# Shaping a minibinder against a DUF86 protein

The target, a DUF86 domain-containing protein from the Parcubacteria group: MPLDKESIQERIGKLSQIIKLLDQYKGESEEDFLVDFTINSAAQFNLIIGIEIIVDIGSHILNELYQVRPKEYQEVITALGEQEIISKEFAVENSDMPKFRNFVIHQYEDVDMKQVHAYLQKAPNVFRKFAEYFMDLLEKQA

The starting binder, 87 residues in three helices: GEVERLARAALEAFKELVRLAGIIIGPDSTPEEDRAFFEALPEWVRRFRALSDRSPEAARALQEEFREVLEPGEDEWDERFRERAAQ

Predicted complex (target, then binder):
Amino acid sequence: MPLDKESIQERIGKLSQIIKLLDQYKGESEEDFLVDFTINSAAQFNLIIGIEIIVDIGSHILNELYQVRPKEYQEVITALGEQEIISKEFAVENSDMPKFRNFVIHQYEDVDMKQVHAYLQKAPNVFRKFAEYFMDLLEKQA
Amino acid sequence: GEVERLARAALEAFKELVRLAGIIIGPDSTPEEDRAFFEALPEWVRRFRALSDRSPEAARALQEEFREVLEPGEDEWDERFRERAAQ
């Protein structure tokens, strides 16, 4: 089945814009981030959206090229590693990314903006690597 | 008054941002909707800062509503994923 390369490229474009915003937000010190509700909420929101875009792209690729349909949101990263779309090591390192999204969503009493800030320091590079893996796959599709 | 007007403006901008976020993470967003999302984020920031500059107390009170909008249940997100995966 042919992959819709243009649709995936558009989604990678959205992810790239998210990465640029996260790069801006991660520049605040932990101390400033904890008290800057506007920026920490924007960072939190964009982390969620970036993870959603990555999982959406990954799920689409798994379905179209490998006829793999993970039943749970959290299984997409593992499946990408199993199909060697991303390295197995990278998949293991980031298999908890869907759980981090859930942690960030559930915030009433125990949102630890220290944890959000800590993940924010890694997330632009992690998201960038996903984008690179997806772009490499697109180049292999003739 | 002014504070209430600013609070309504900030809340409406956030609701629009969340609505657009739901659209752009799906497979069928248009380029126009994508642009609208990335324009909506700085607009919300600007409006919230205008409120915060005028009344830090009102801005803090509004923060709880933002958190509630960001907190769909885990089942809701998993169901949306399953619906997208079934297509």

The site is mostly helical. It includes the target's Lys14, a stretch from Asp36 to Asp56, and patches around Tyr73 and Ile105. All structures and binding effects here are computed, not measured. Mutations are always in the binder, and each variant is compared with the current lead, initially the starting design.

## Around the target's Lys14

Is S29R worth making, when the binder's loop residue Ser29 hydrogen-bonds to target Lys14? Probably not; binding is predicted to fall. The variant cannot be placed reliably, perhaps because a long, positive side chain replaces a small hydrogen-bond partner beside a lysine.

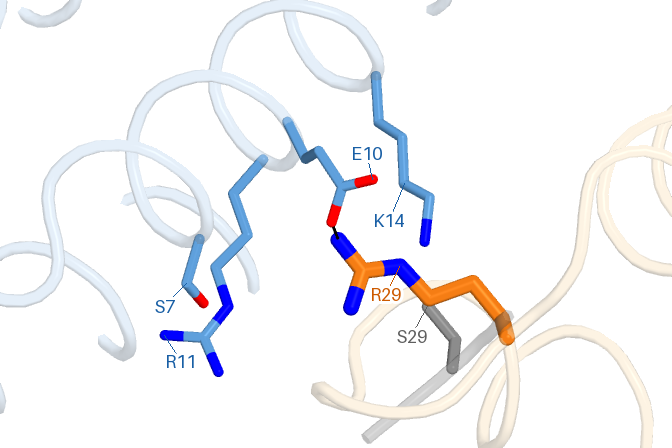
S29R near target Arg11 and Lys14, with the old side chain gray, the new one orange and target residues blue. In every panel, a dashed line is a polar contact in that particular model; the description keeps to bonds found in a majority of the models.

How would D34L with L70Q change the interaction? Binder Asp34, in helix 2, forms a salt bridge with target Lys14, and Leu70, in helix 3, touches target Phe45. The pair is predicted to weaken it, and the binding position becomes uncertain. Losing either the charge pair or the nonpolar contact could be responsible.

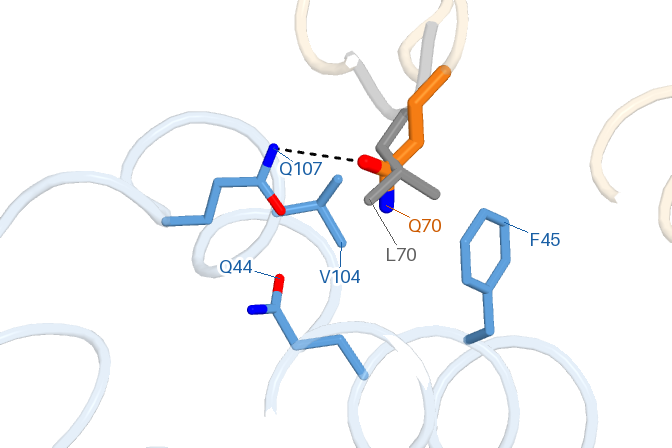
L70Q near target Phe45 and Val104.

Do I25R and D34R weaken or strengthen the grip? Binder Ile25, in helix 1, rests against target Ile49 and Glu52, while Asp34 pairs with Lys14. They greatly weaken the predicted grip, leaving no dependable arrangement. Charge repulsion at Lys14 and a lost hydrophobic contact are both plausible causes.

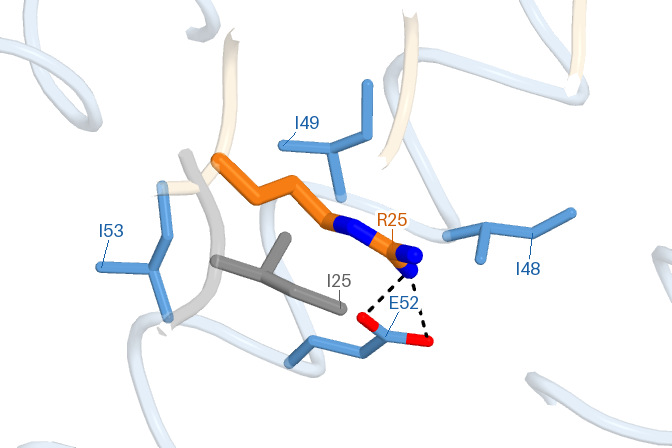
I25R near target Ile49 and Glu52.

Is I24S likely to hurt? Binder Ile24, in helix 1, touches target Ile49 and hydrogen-bonds to Lys14 through its backbone. Yes, predicted binding drops sharply, with no trustworthy placement. Serine keeps the backbone groups, so the missing nonpolar bulk is the likelier cause.

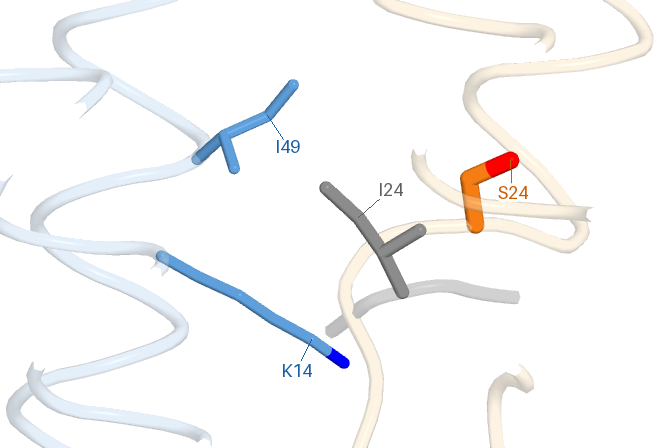
I24S near target Lys14 and Ile49.

## The target's Phe37 and the edges of the site

Does Q63F give the target a stronger partner, given that binder Gln63, in helix 3, leans on target Phe37? Yes, a stronger one is predicted, and it becomes the current lead. Phe63 keeps that contact while binder Phe66 loses it. Pairing aromatic rings may account for the gain.

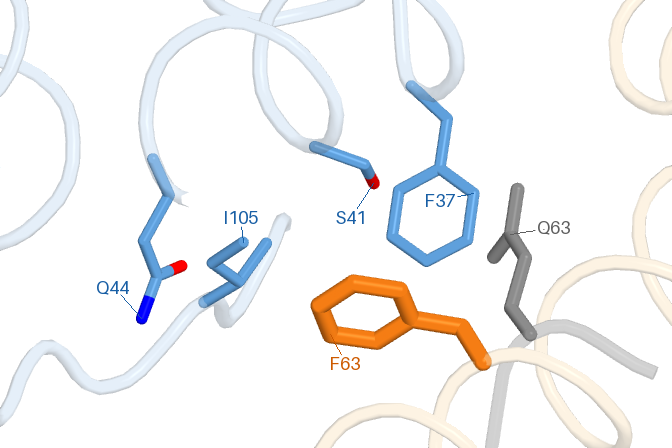
Q63F near target Phe37 and Ser41.

Would R49Y with F81W disrupt binding? Binder Arg49, in helix 2, forms a salt bridge with target Asp36 and touches Thr38. Binder Phe81, in helix 3, nestles among target Val55, Lys71, Glu72, Tyr73 and Val76. Yes, severe disruption is predicted, and the complex is poorly defined. Tyrosine gives up the charge and tryptophan may crowd the pocket, but their effects cannot be separated.

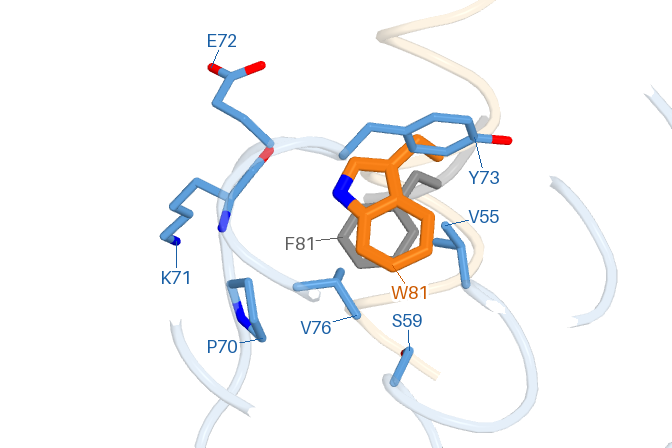
F81W near target Val55, Tyr73 and Val76.

Is D34L with R84K worthwhile? Binder Asp34 and helix 3's Arg84 form salt bridges with target Lys14 and Asp56, respectively. Probably not; predicted binding falls steeply, and no reliable placement emerges. Leucine cannot pair with a charge, and lysine may not reproduce arginine's reach.

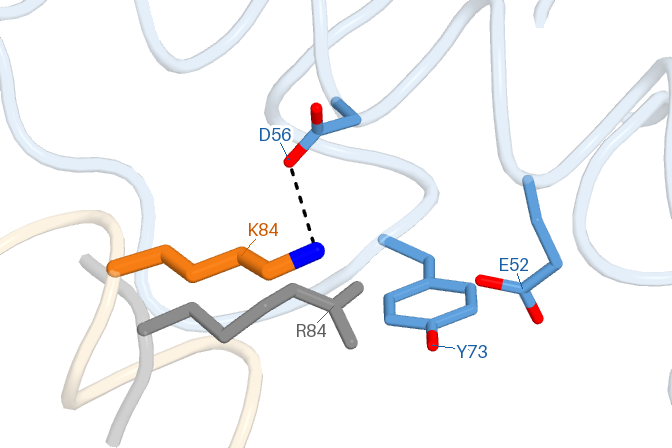
R84K near target Glu52 and Asp56.

How would S29I, at the binder serine that hydrogen-bonds to target Lys14, change the interaction? It is expected to weaken it greatly, and the docking is again uncertain. Isoleucine is uncharged, so together with S29R this suggests that serine's hydroxyl or small size matters.

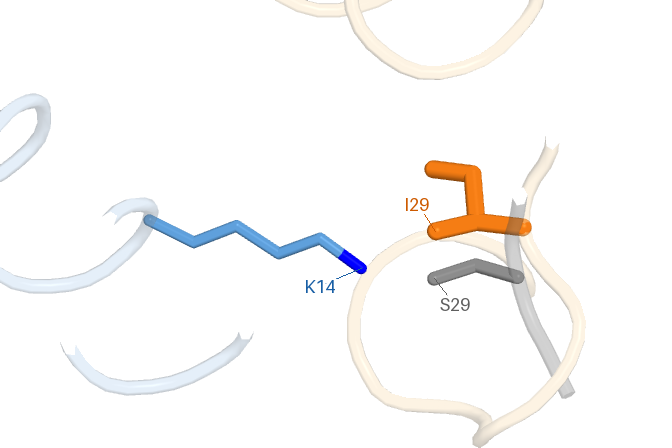
S29I near target Lys14.

Do F38R and R60E loosen or tighten the grip? Binder Phe38, in helix 2, covers target Lys14, Gln17 and Ile18, while Arg60, in helix 3, only grazes target Phe37. The modelled grip loosens greatly, with no convincing complex. Putting a positive charge where the ring lay seems the likelier cause, though neither mutation is tested alone.

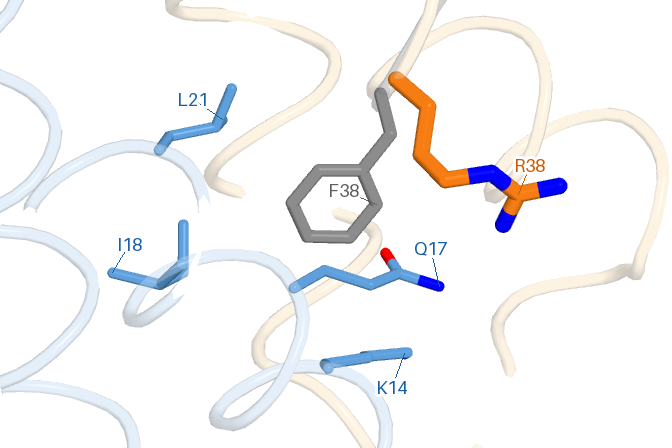
F38R near target Lys14, Gln17 and Ile18.

## The target's central helix and the patch near Ile105

Are L62V and F63Q likely to hurt? In helix 3, binder Leu62 has no lasting target contact, and Phe63 touches target Phe37. No, they are predicted to help greatly, and this variant becomes the current lead. The restored Gln63 now hydrogen-bonds to target Asn40 and Ser41, and binder Phe14 and Trp44 reach target Phe45, although binder Ile25 leaves target Ile49. Only L62V distinguishes this design from the start, yet Val62 also makes no lasting contact. It may act indirectly, through how the helices settle.

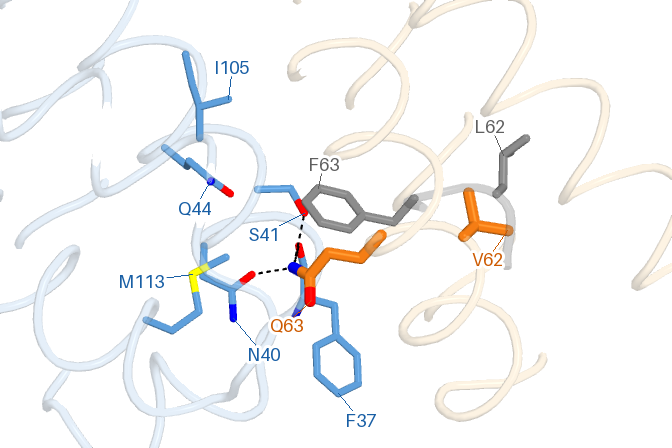
F63Q and L62V near target Phe37, Asn40 and Ser41.

Do W44F and Q63L make a stronger partner? Binder Trp44, in helix 2, spans target Ser41, Ala42 and Phe45, while Gln63 bonds to Asn40 and Ser41. No, a much weaker one is predicted. Phe44 no longer holds contact with the target, and Leu63 merely brushes Ser41. Reduced ring coverage and lost hydrogen bonds probably share the cost.

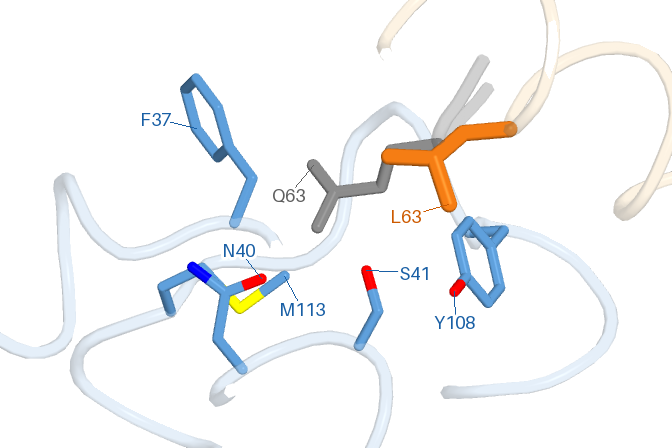
Q63L near target Asn40 and Ser41.

Would S29F with L41P disrupt binding? Binder Ser29 bonds to target Lys14, and Leu41, in helix 2, lies against target Phe45. Yes, predicted binding suffers badly, and the binder's position is unresolved. The loop again loses its hydroxyl, and proline may distort the helix.

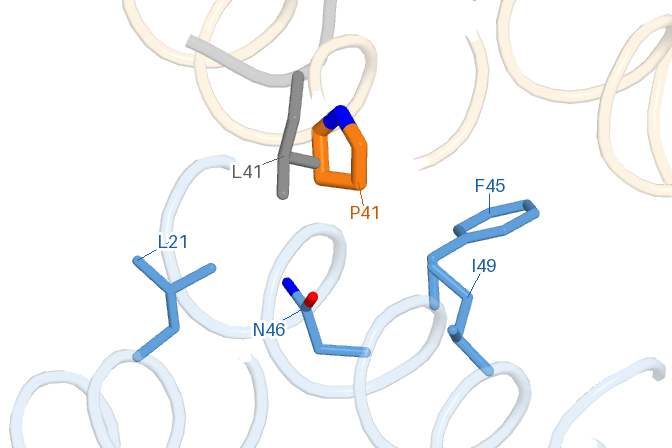
L41P near target Phe45 and Ile49.

Is L17A with E74G worth trying? Binder Leu17, in helix 1, touches target Phe45, and Glu74, in helix 3, hydrogen-bonds to target His106. Probably, yes. A large gain is predicted, and both mutations enter the current lead. Ala17 still touches Phe45, and the Gly74 backbone bonds to target Arg101. Binder Val18, Ala21 and Ala85 gain contacts with target Phe45, Ile49 and Lys71, respectively. Smaller side chains may allow a closer fit, but neither mutation can be credited alone.

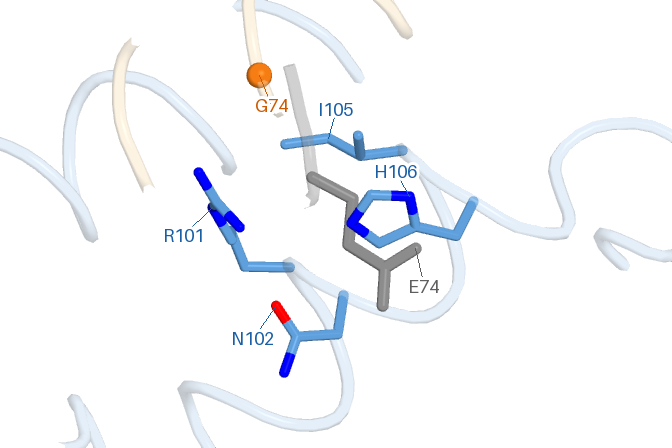
E74G near target Arg101 and His106.

How would Q63L alone change the interaction? Binder Gln63 now touches target Phe37 and bonds to Asn40 and Ser41. It would weaken predicted binding greatly. Leu63 keeps only the Phe37 contact, and binder Gly74 loses its bond to target Arg101. Glutamine's hydrogen bonds probably help seat helix 3. Phenylalanine's earlier gain came against a glutamine that lacked those bonds.

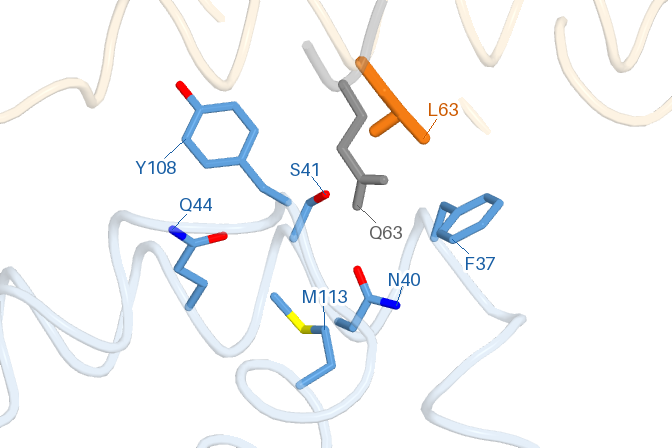
Q63L near target Phe37, Asn40 and Ser41.

## Where the binder's first two helices meet the target

Do I24Q and R49Q weaken or strengthen the grip? Binder Ile24 meets target Lys14 with a backbone bond and close contact, while Arg49 pairs with target Asp36 and touches Thr38. They weaken the computed grip substantially. Gln24 bonds to Lys14 and Gln49 to Thr38, but the salt bridge disappears, binder Ala21 leaves target Ile49, and binder Asp34 nears the like-charged target Glu10. The new hydrogen bonds apparently cannot make up for this.

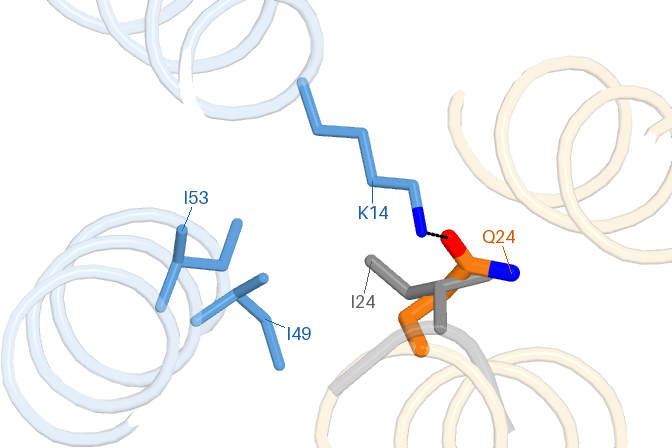
I24Q near target Lys14 and Ile49.

Are F14L and A17I likely to hurt, when binder Phe14 and Ala17, in helix 1, both touch target Phe45? Yes, a large loss is predicted. Ile17 keeps the contact, but Leu14 loses it, as does binder Leu41. The missing ring or the added branched bulk may upset the fit around Phe45.

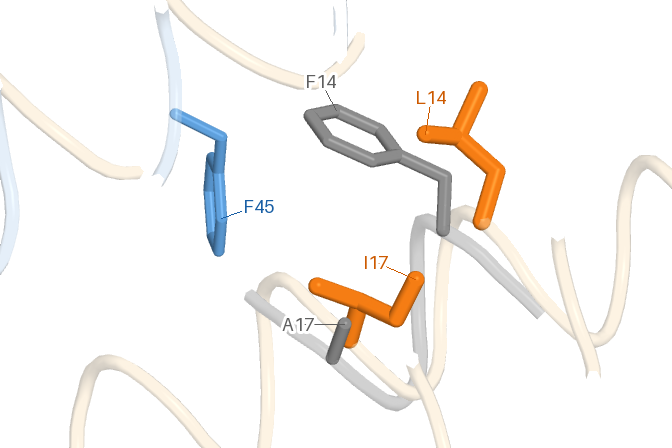
A17I and F14L near target Phe45.

Does F48Y make a stronger partner, given that binder Phe48, in helix 2, rests on target Phe37 and Thr38? No, an equivalent one is predicted, and the current lead stays. Tyr48 keeps those contacts and adds Ser41, while binder Arg84 loses its salt bridge to target Asp56. The retained ring probably does the same job.

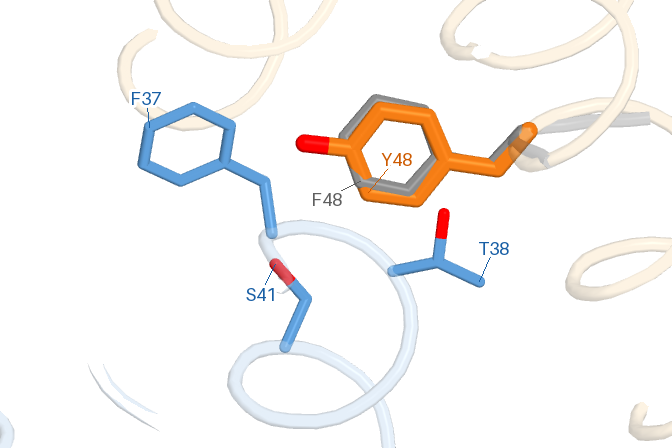
F48Y near target Phe37, Thr38 and Ser41.

## What the target wants

The best design carries L17A, L62V and E74G, and is predicted to bind far better than the start, with a confidently modelled interface.

Its sequence: GEVERLARAALEAFKEAVRLAGIIIGPDSTPEEDRAFFEALPEWVRRFRALSDRSPEAARAVQEEFREVLEPGGDEWDERFRERAAQ

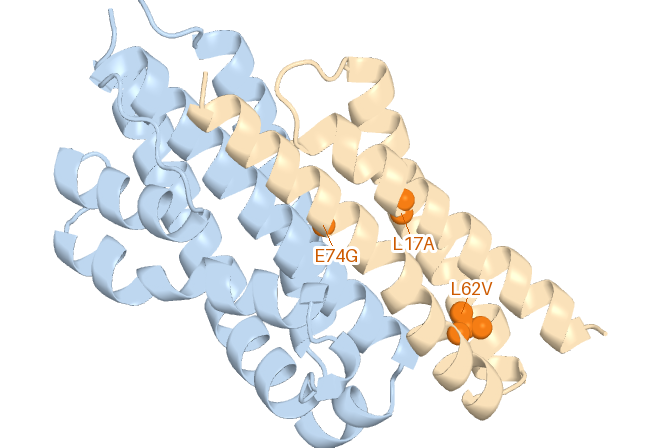
The final complex, with the target pale blue, the binder pale orange and side chains that differ from the start as orange spheres.

The predictions favor a nonpolar core around target Phe45, supplied by binder Phe14, Ala17, Val18, Leu41, Trp44 and Leu70. Binder Phe38 and Phe81 cover the flanking patches, and position 48 accepts phenylalanine or tyrosine. Near target Lys14, they favor a small hydroxyl at binder position 29, an acid at 34 and nonpolar bulk at 24.

They also favor keeping binder Arg49 opposite target Asp36, and Gln63 bonded to target Asn40 and Ser41, with valine at 62 and the small Ala17 and Gly74 together. The mutations to avoid are those that put bulk or positive charge beside target Lys14, strip the polar group from Gln63 in this design, or shrink the rings around target Phe45. Many of these preferences rest on paired mutations, so they are less certain for any one position.